Engineer: The target is alpha-D-ribose 1-methylphosphonate 5-triphosphate synthase subunit PhnH, from Bacillales.

Target sequence: METVHFTQRTFRTLMDCFARPGSKGTLQTLHSIEGLYSETLSVLMTLFDGEISFQAVDDSKRLHQELRQWTGAKVEDFHEADFIVVPANANKEQLLKVLEVVKIGNLIDPQQSATIVMELPQQSKEVVYQLTGPGILHKELVELGLSPDILVLRAMRNREFPLGVDVILIDENGEVLALPRTTKLEEVKS

Starting minibinder: MSEKEKLKKEFRERLEDLEKALKEIAEKYPDSFFVKLFGKSAKRVLKELEKLIKEESLNPDEIKKKFSELFDLWDDTEEKFLEKLKEFDKY

In silico complex, binder last:
């Protein structure tokens, strides 16, 4: 009973973030796990169950085993996994390769696509992005500690609507931001 | 049939109505990530309702209270989903 109220609050925060891309939500935490922000675990406890699969951009067997124990989710290869977990210390070169292979759905069921849950590293260099798309009145300027290289690959995977992937970003302060596949991001260069 | 068994039967019928409503919403909005989020949230509530139907240690007043809380949570979840879907589709 108390766990379902916790996950419902997390679902509400995620829905708010997806409805207004670029807006930030604040996550509550119940538990902690080594190798992830506690707020990331809150998202995974909410979204994972025994009917879904995941893969982490991490070489540690410990993280996979703990996530299976917390959630009952299955581990699958990157090209088949429903969720991709990207820890803050994930290797960027590996992440770029993973983004090339994650599933993007099909025209019959575009939601058979990967959802990427990505942590923003501490002290990462923030880049200013202009966001446009559904849920955004005109444009939104957002500072993100997210490399333009990652967003270029995301854009490539999302180039043929309705196919693509959705991204959930979680920072070190426990704030969450959503990038639906329909949101376009452009780097604002000085 | 006991009061407890009559309550559980009534609530199972409501649970079946909610499962049908979930399926109808999923069919109406098949391309939306909001449907994916709503579906997961709704399934968690349905799982708790099923657990409560099978629970044997609670008296009828406790059962009734817990079902009321879960049905209220479902209504809040559905209302929130529809509200946010409309916000997303505006621009």
């Amino acid at each position: 009973m108390e766990t379902v109220h916790f996950t419902q609050r997390t679902f509400r925060t995620l829905m708010d973030c997806f409805a207004r891309p670029g807006s930030k939500g604040t996550l509550q935490t119940l538990h902690s796990i080594e190798g992830l922000y506690s707020e990331t675990l809150s998202v995974l406890m909410t979204l994972f169950d025994g009917e879904i699969s995941f893969q982490a951009v991490d070489d540690s067997k410990r993280l996979h085993q703990e996530l299976r124990q917390w959630t009952g989710a299955k581990v699958e290869d990157f090209h088949e996994a429903d969720f991709i977990v990207v820890p803050a210390n994930a290797n960027k070169e590996q992440l770029l390769k993973v983004l090339e292979v994650v599933k993007i759905g099909n025209l019959i069921d575009p939601q058979q696509s990967a959802t990427i849950v990505m942590e923003l590293p501490q002290q990462s260099k923030e880049v200013v992005y202009q966001l446009t798309g559904p849920g955004i009145l005109h444009k939104e300027l957002v500072e993100l500690g997210l490399s333009p290289d990652i967003l270029v690959l995301r854009a490539m995977r999302n180039r043929e609507f309705p196919l693509g992937v959705d991204v959930i970003l979680i920072d070190e302060n426990g704030e969450v931001l959503a990038l639906p596949r329909t949101t376009k991001l452009e780097e604002v260069k000085s | 049939m006991s009061e407890k068994e009559k309550l559980k039967k009534e609530f199972r019928e409501r649970l079946e109505d909610l499962e049908k409503a979930l399926k109808e919403i999923a069919e109406k909005y098949p391309d939306s990530f909001f449907v994916k989020l709503f579906g997961k949230s709704a399934k968690r509530v349905l799982k708790e309702l099923e657990k409560l139907i099978k629970e044997e240690s609670l008296n009828p007043d406790e059962i009734k209270k817990k079902f009321s809380e879960l049905f209220d949570l479902w209504d809040d979840t559905e209302e929130k989903f529809l509200e946010k879907l409309k916000e997303f589709d505006k621009y």

Analyst: The structures and binding effects are all computed estimates, untested by experiment.

Engineer: The first step mutates the binder with D31→F, F33→K and Y91→S. D31 makes a backbone hydrogen bond to target Q111, F33 rests against target F18, T115 and D166, and Y91 against target I136 and L137.

Analyst: Together they are predicted to weaken binding greatly, and no reliable pose emerges. Losing two aromatic contacts may matter, but no single mutation can be blamed.

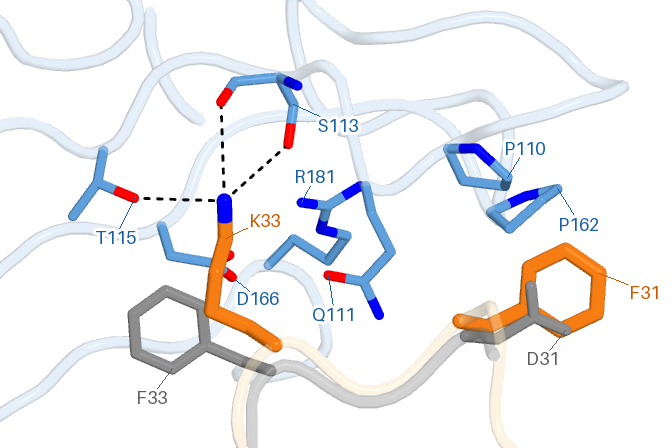
F33→K and D31→F near target Q111, T115 and D166, with old side chains gray, new ones orange and target residues blue. In every panel, a dashed line is a polar contact in that particular model; the text goes by what most predictions agree on, which may be fewer bonds.

Engineer: What about F33→Y, K84→F and F88→Y? Binder K84 forms a salt bridge with target D16, and F88 lies against target A19 and P134.

Analyst: This variant is far less likely to bind, by the model, and its placement is uncertain. The salt bridge cannot survive, and the added hydroxyls may suit greasy surroundings poorly.

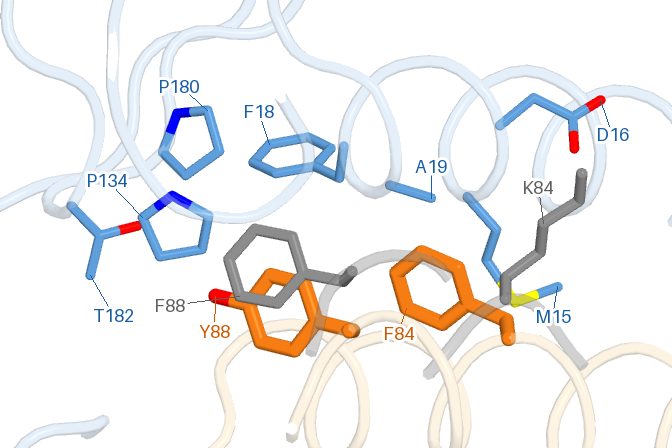
F88→Y and K84→F, overlaid on the baseline pose near target D16, A19 and P134.

Engineer: Next are S41→W, L70→V and K84→N. Binder S41 hydrogen-bonds to target Q8 and touches target F11, while L70 meets target M1.

Analyst: Predicted binding is essentially unchanged, so the baseline stays. W41 covers target T7, Q8 and F11, V70 still meets target M1, and N84 hydrogen-bonds to target D16 and the M15 backbone. The new contacts may simply offset those given up.

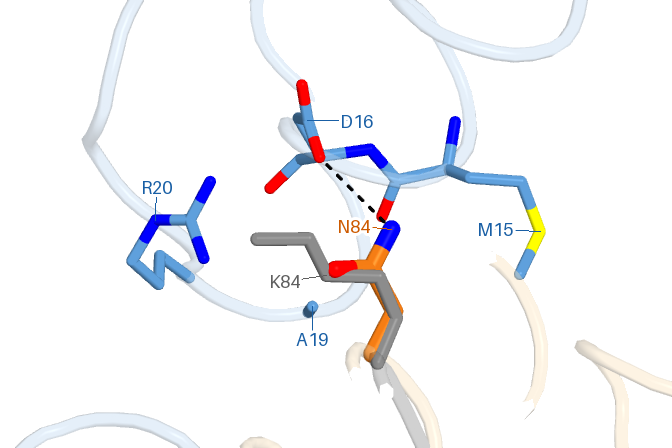
K84→N beside target M15, D16 and A19.

Engineer: And V45→M alone? The valine, in the binder's second helix, only grazes target V4 and Q8.

Analyst: The predicted effect is negative. M45 settles against target Q8, but binder L37 loses target F11, and binder K84 loses its salt bridge. The longer side chain may nudge the helices out of position.

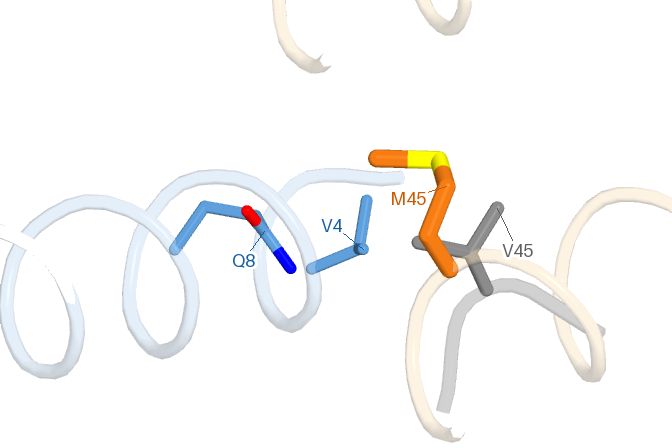
V45→M near target V4 and Q8.

Engineer: Take K43→N, L70→F and L73→H. Binder K43 skims target E51, L70 touches target M1, and L73 lies along target V4, H5 and Q8.

Analyst: The combination is predicted to impair binding severely, leaving no dependable pose. A polar ring at 73 or extra bulk at 70 could disturb the fit against the target's first helix.

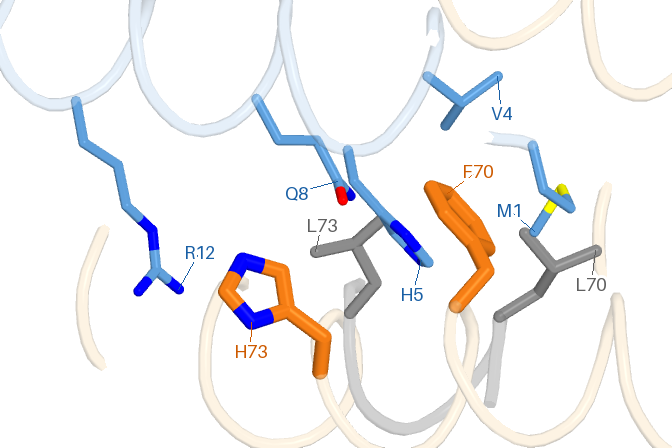
L73→H and L70→F near target M1, V4, H5 and Q8.

Engineer: What does F81→Y do? This residue in the binder's third helix hardly reaches target M15.

Analyst: It makes little predicted difference and is not kept. Y81 contacts target M15 and hydrogen-bonds to target D16 and the R12 backbone. Such bonds may only repay the cost of displacing water.

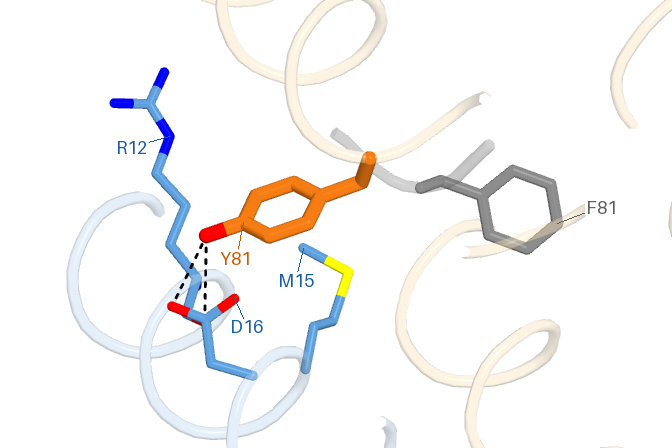
F81→Y beside target R12, M15 and D16.

Engineer: Now D31→G, in the binder loop whose backbone bonds to target Q111.

Analyst: This is predicted to strengthen binding and becomes the baseline. The G31 backbone bonds to target R181, binder S32 takes over the bond to target Q111, and binder P30 reaches target F161 and P162. Glycine's small size and flexibility probably let the loop sit closer.

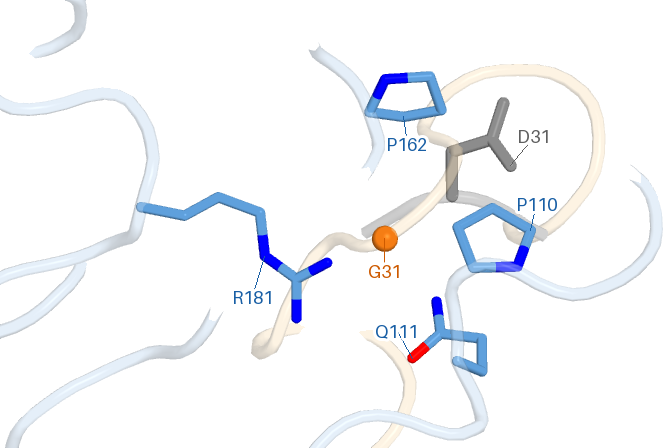
D31→G near target Q111, P162 and R181.

Engineer: On that baseline, how about A26→Y? The alanine, in the binder's first helix, has no lasting target contact.

Analyst: By the model, the design becomes less likely to bind. Y26 reaches target Q111, but binder K36 loses its bond to the target S113 backbone, and binder R44 leaves target F11. The ring may displace more useful contacts than it adds.

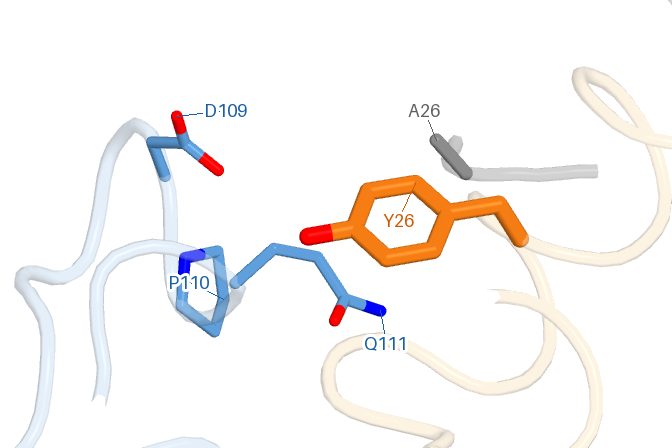
A26→Y near target D109, P110 and Q111.

Engineer: Consider K36→A, K43→H and K66→F. Binder K36 bonds to the backbone of target Q111 and S113, K43 skims target E51, and K66 touches target M1.

Analyst: The predicted effect is strongly negative, with no trustworthy pose. Alanine cannot make K36's side-chain hydrogen bonds, though removing three positive charges could also matter.

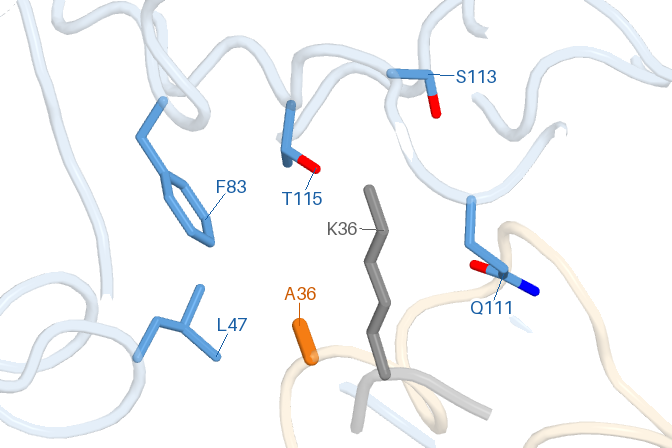
K36→A, overlaid on the baseline pose near target Q111, S113 and T115.

Engineer: And L37→Y? The binder's leucine nestles against target F11, L14 and M15.

Analyst: That is predicted to impair binding. Y37 turns toward target L47 and F83 and hydrogen-bonds to target T115, while binder F33 shifts away from target T115 and D166. Tyrosine seems too large or polar for leucine's place.

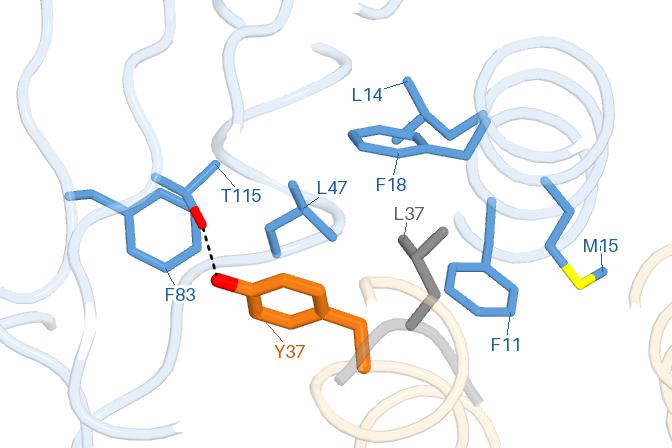
L37→Y among target F11, L14, M15, L47, F83 and T115.

Engineer: Next come G31→Q, K36→Y and E69→F. Binder G31 bonds to target R181, K36 holds the backbone of target Q111 and S113, and E69 brushes target M1.

Analyst: The model rates this far less likely to bind and finds no convincing pose. Larger residues at 31 and 36 might crowd the target's loops, but their effects cannot be separated from that of F69.

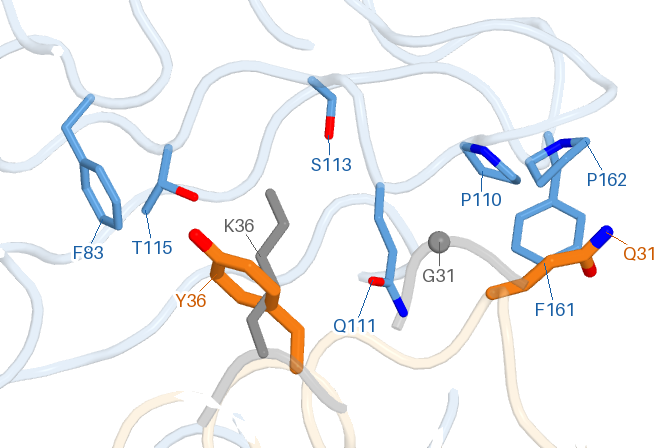
K36→Y and G31→Q near target Q111, S113 and P162.

Engineer: What about F33→N, T77→P and Y91→S? Binder F33 sits among target F18, T115, D166 and I168. T77 hydrogen-bonds to target Q8, and Y91 touches target R20 and G135 through L137.

Analyst: They are predicted to weaken binding sharply, and the pose is unresolved. Asparagine offers much less hydrophobic surface, and proline tends to break helices, so either could contribute.

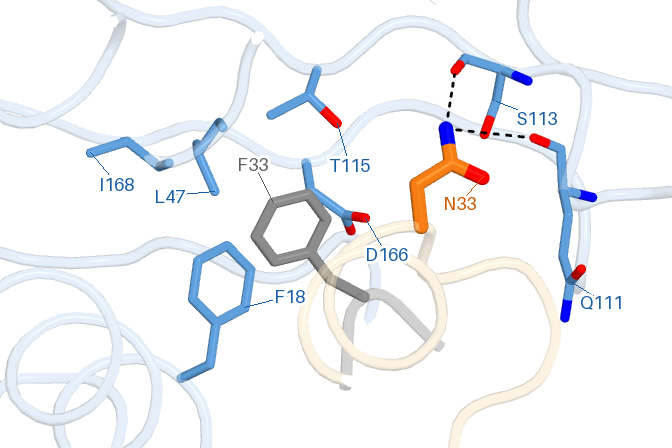
F33→N near target F18, T115, D166 and I168.

Engineer: Then F34→M, S41→M and K80→V. Binder F34 touches target F18 and A19, S41 bonds to target Q8, and K80 pairs with target D16.

Analyst: The predicted effect is strongly positive, and all three enter the baseline. M34 adds a contact with target M15, M41 covers target T7, Q8 and F11, and V80 meets target F11, R12 and M15. Fuller hydrophobic coverage of this target helix plausibly outweighs the lost polar bonds. The credit is shared, especially as W41 reached the same residues earlier without a net gain.

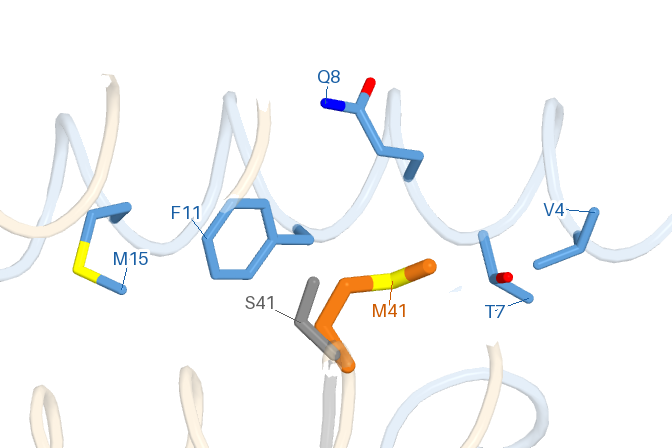
S41→M beside target T7, Q8 and F11.

Engineer: From there, take F33→Y, K36→L and K84→Y. Binder F33 now also touches target L47, K36 still bonds to target Q111 and S113, and K84 pairs with target D16.

Analyst: This set is predicted to impair binding heavily. Y33 bonds to target T115 but loses target L47 and I168, L36 only grazes target Q111, and Y84 retains just target A19. Binder G31 also lets go of target R181. Several anchors appear to loosen at once.

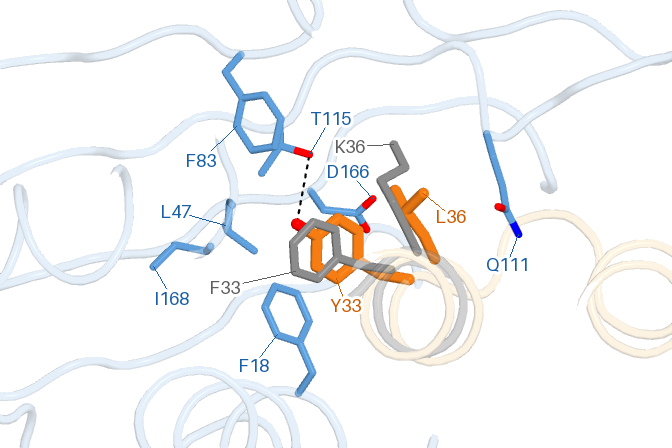
F33→Y and K36→L near target F18, L47, Q111 and T115.

Engineer: How about R44→Q, V45→I and Y91→N? Binder R44 bonds to the backbone of target M45, T46 and F48, V45 brushes target V4, and Y91 lies against target G135 through L137.

Analyst: These are predicted to improve binding and join the baseline. Q44 keeps the bonds to target M45 and T46 and adds one to target T7. I45 still only brushes target V4, and N91 retains target G135 and I136. Binder K47 gains a salt bridge with target D49. Glutamine may fit its polar site better, but its contribution is not isolated.

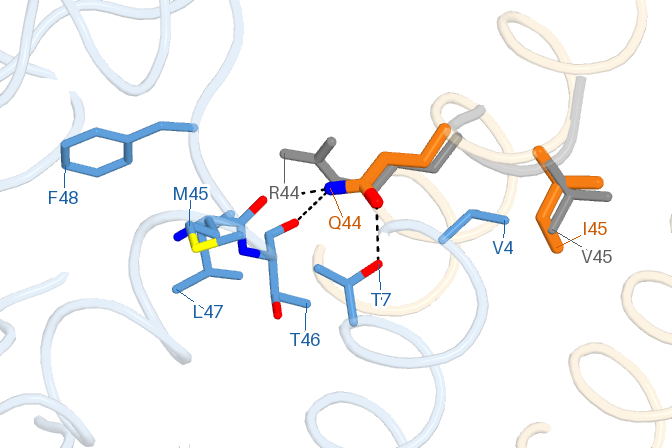
R44→Q and V45→I near target V4, T7, M45 and T46.

Engineer: And L82→K, at a position in the binder's third helix with no regular target contact?

Analyst: The predicted effect is neutral, so leucine stays. K82 makes no regular contact either, which probably explains it.

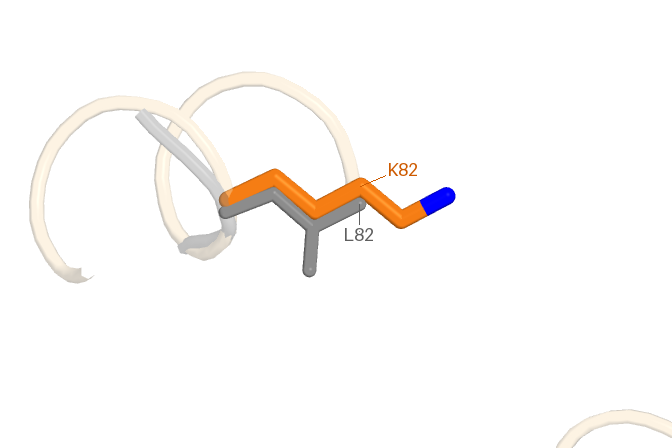
L82→K, with no target residue close enough to be drawn.

Engineer: Which design comes out best overall?

Analyst: The one carrying D31→G, F34→M, S41→M, R44→Q, V45→I, K80→V and Y91→N. By the model, it is far more likely to bind than the start, and its interface is confidently predicted.

Its sequence: MSEKEKLKKEFRERLEDLEKALKEIAEKYPGSFMVKLFGKMAKQILKELEKLIKEESLNPDEIKKKFSELFDLWDDTEEVFLEKLKEFDKN

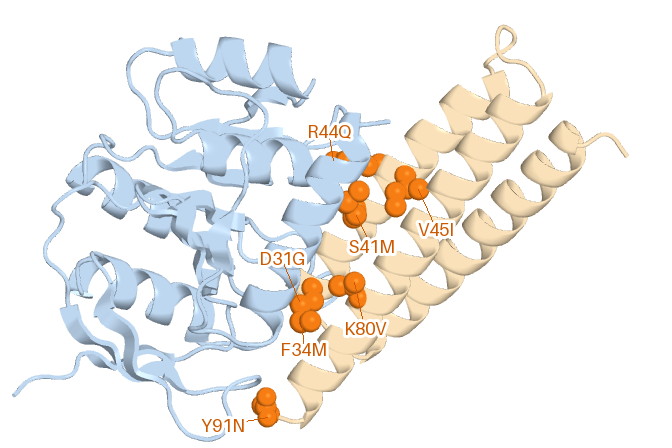
The whole final complex, with the target pale blue, the binder pale orange and side chains that differ from the start as orange spheres.

Engineer: So what does this target want from a binder?

Analyst: The predictions favor hydrophobic coverage of target F11, L14, M15, F18 and A19, supplied by binder F33, M34, L37, M41 and V80, with L73 and F88 extending it at either end. They also favor glycine at binder 31, where the loop approaches target P162 and R181.

Around that core, the best design uses polar side chains: binder K36 for the backbone of target Q111 and S113, and Q44 for target T7, M45 and T46. Binder K43 and K47 pair with target D49, K84 with target D16, and E87 with target R20.

The predictions argue against tyrosine at binder 26 or 37 and methionine at 45. Every variant replacing binder F33 or K36 fares much worse, though always alongside other mutations, so keeping both is prudent rather than proven. An added contact appears to help only when the existing fit survives it.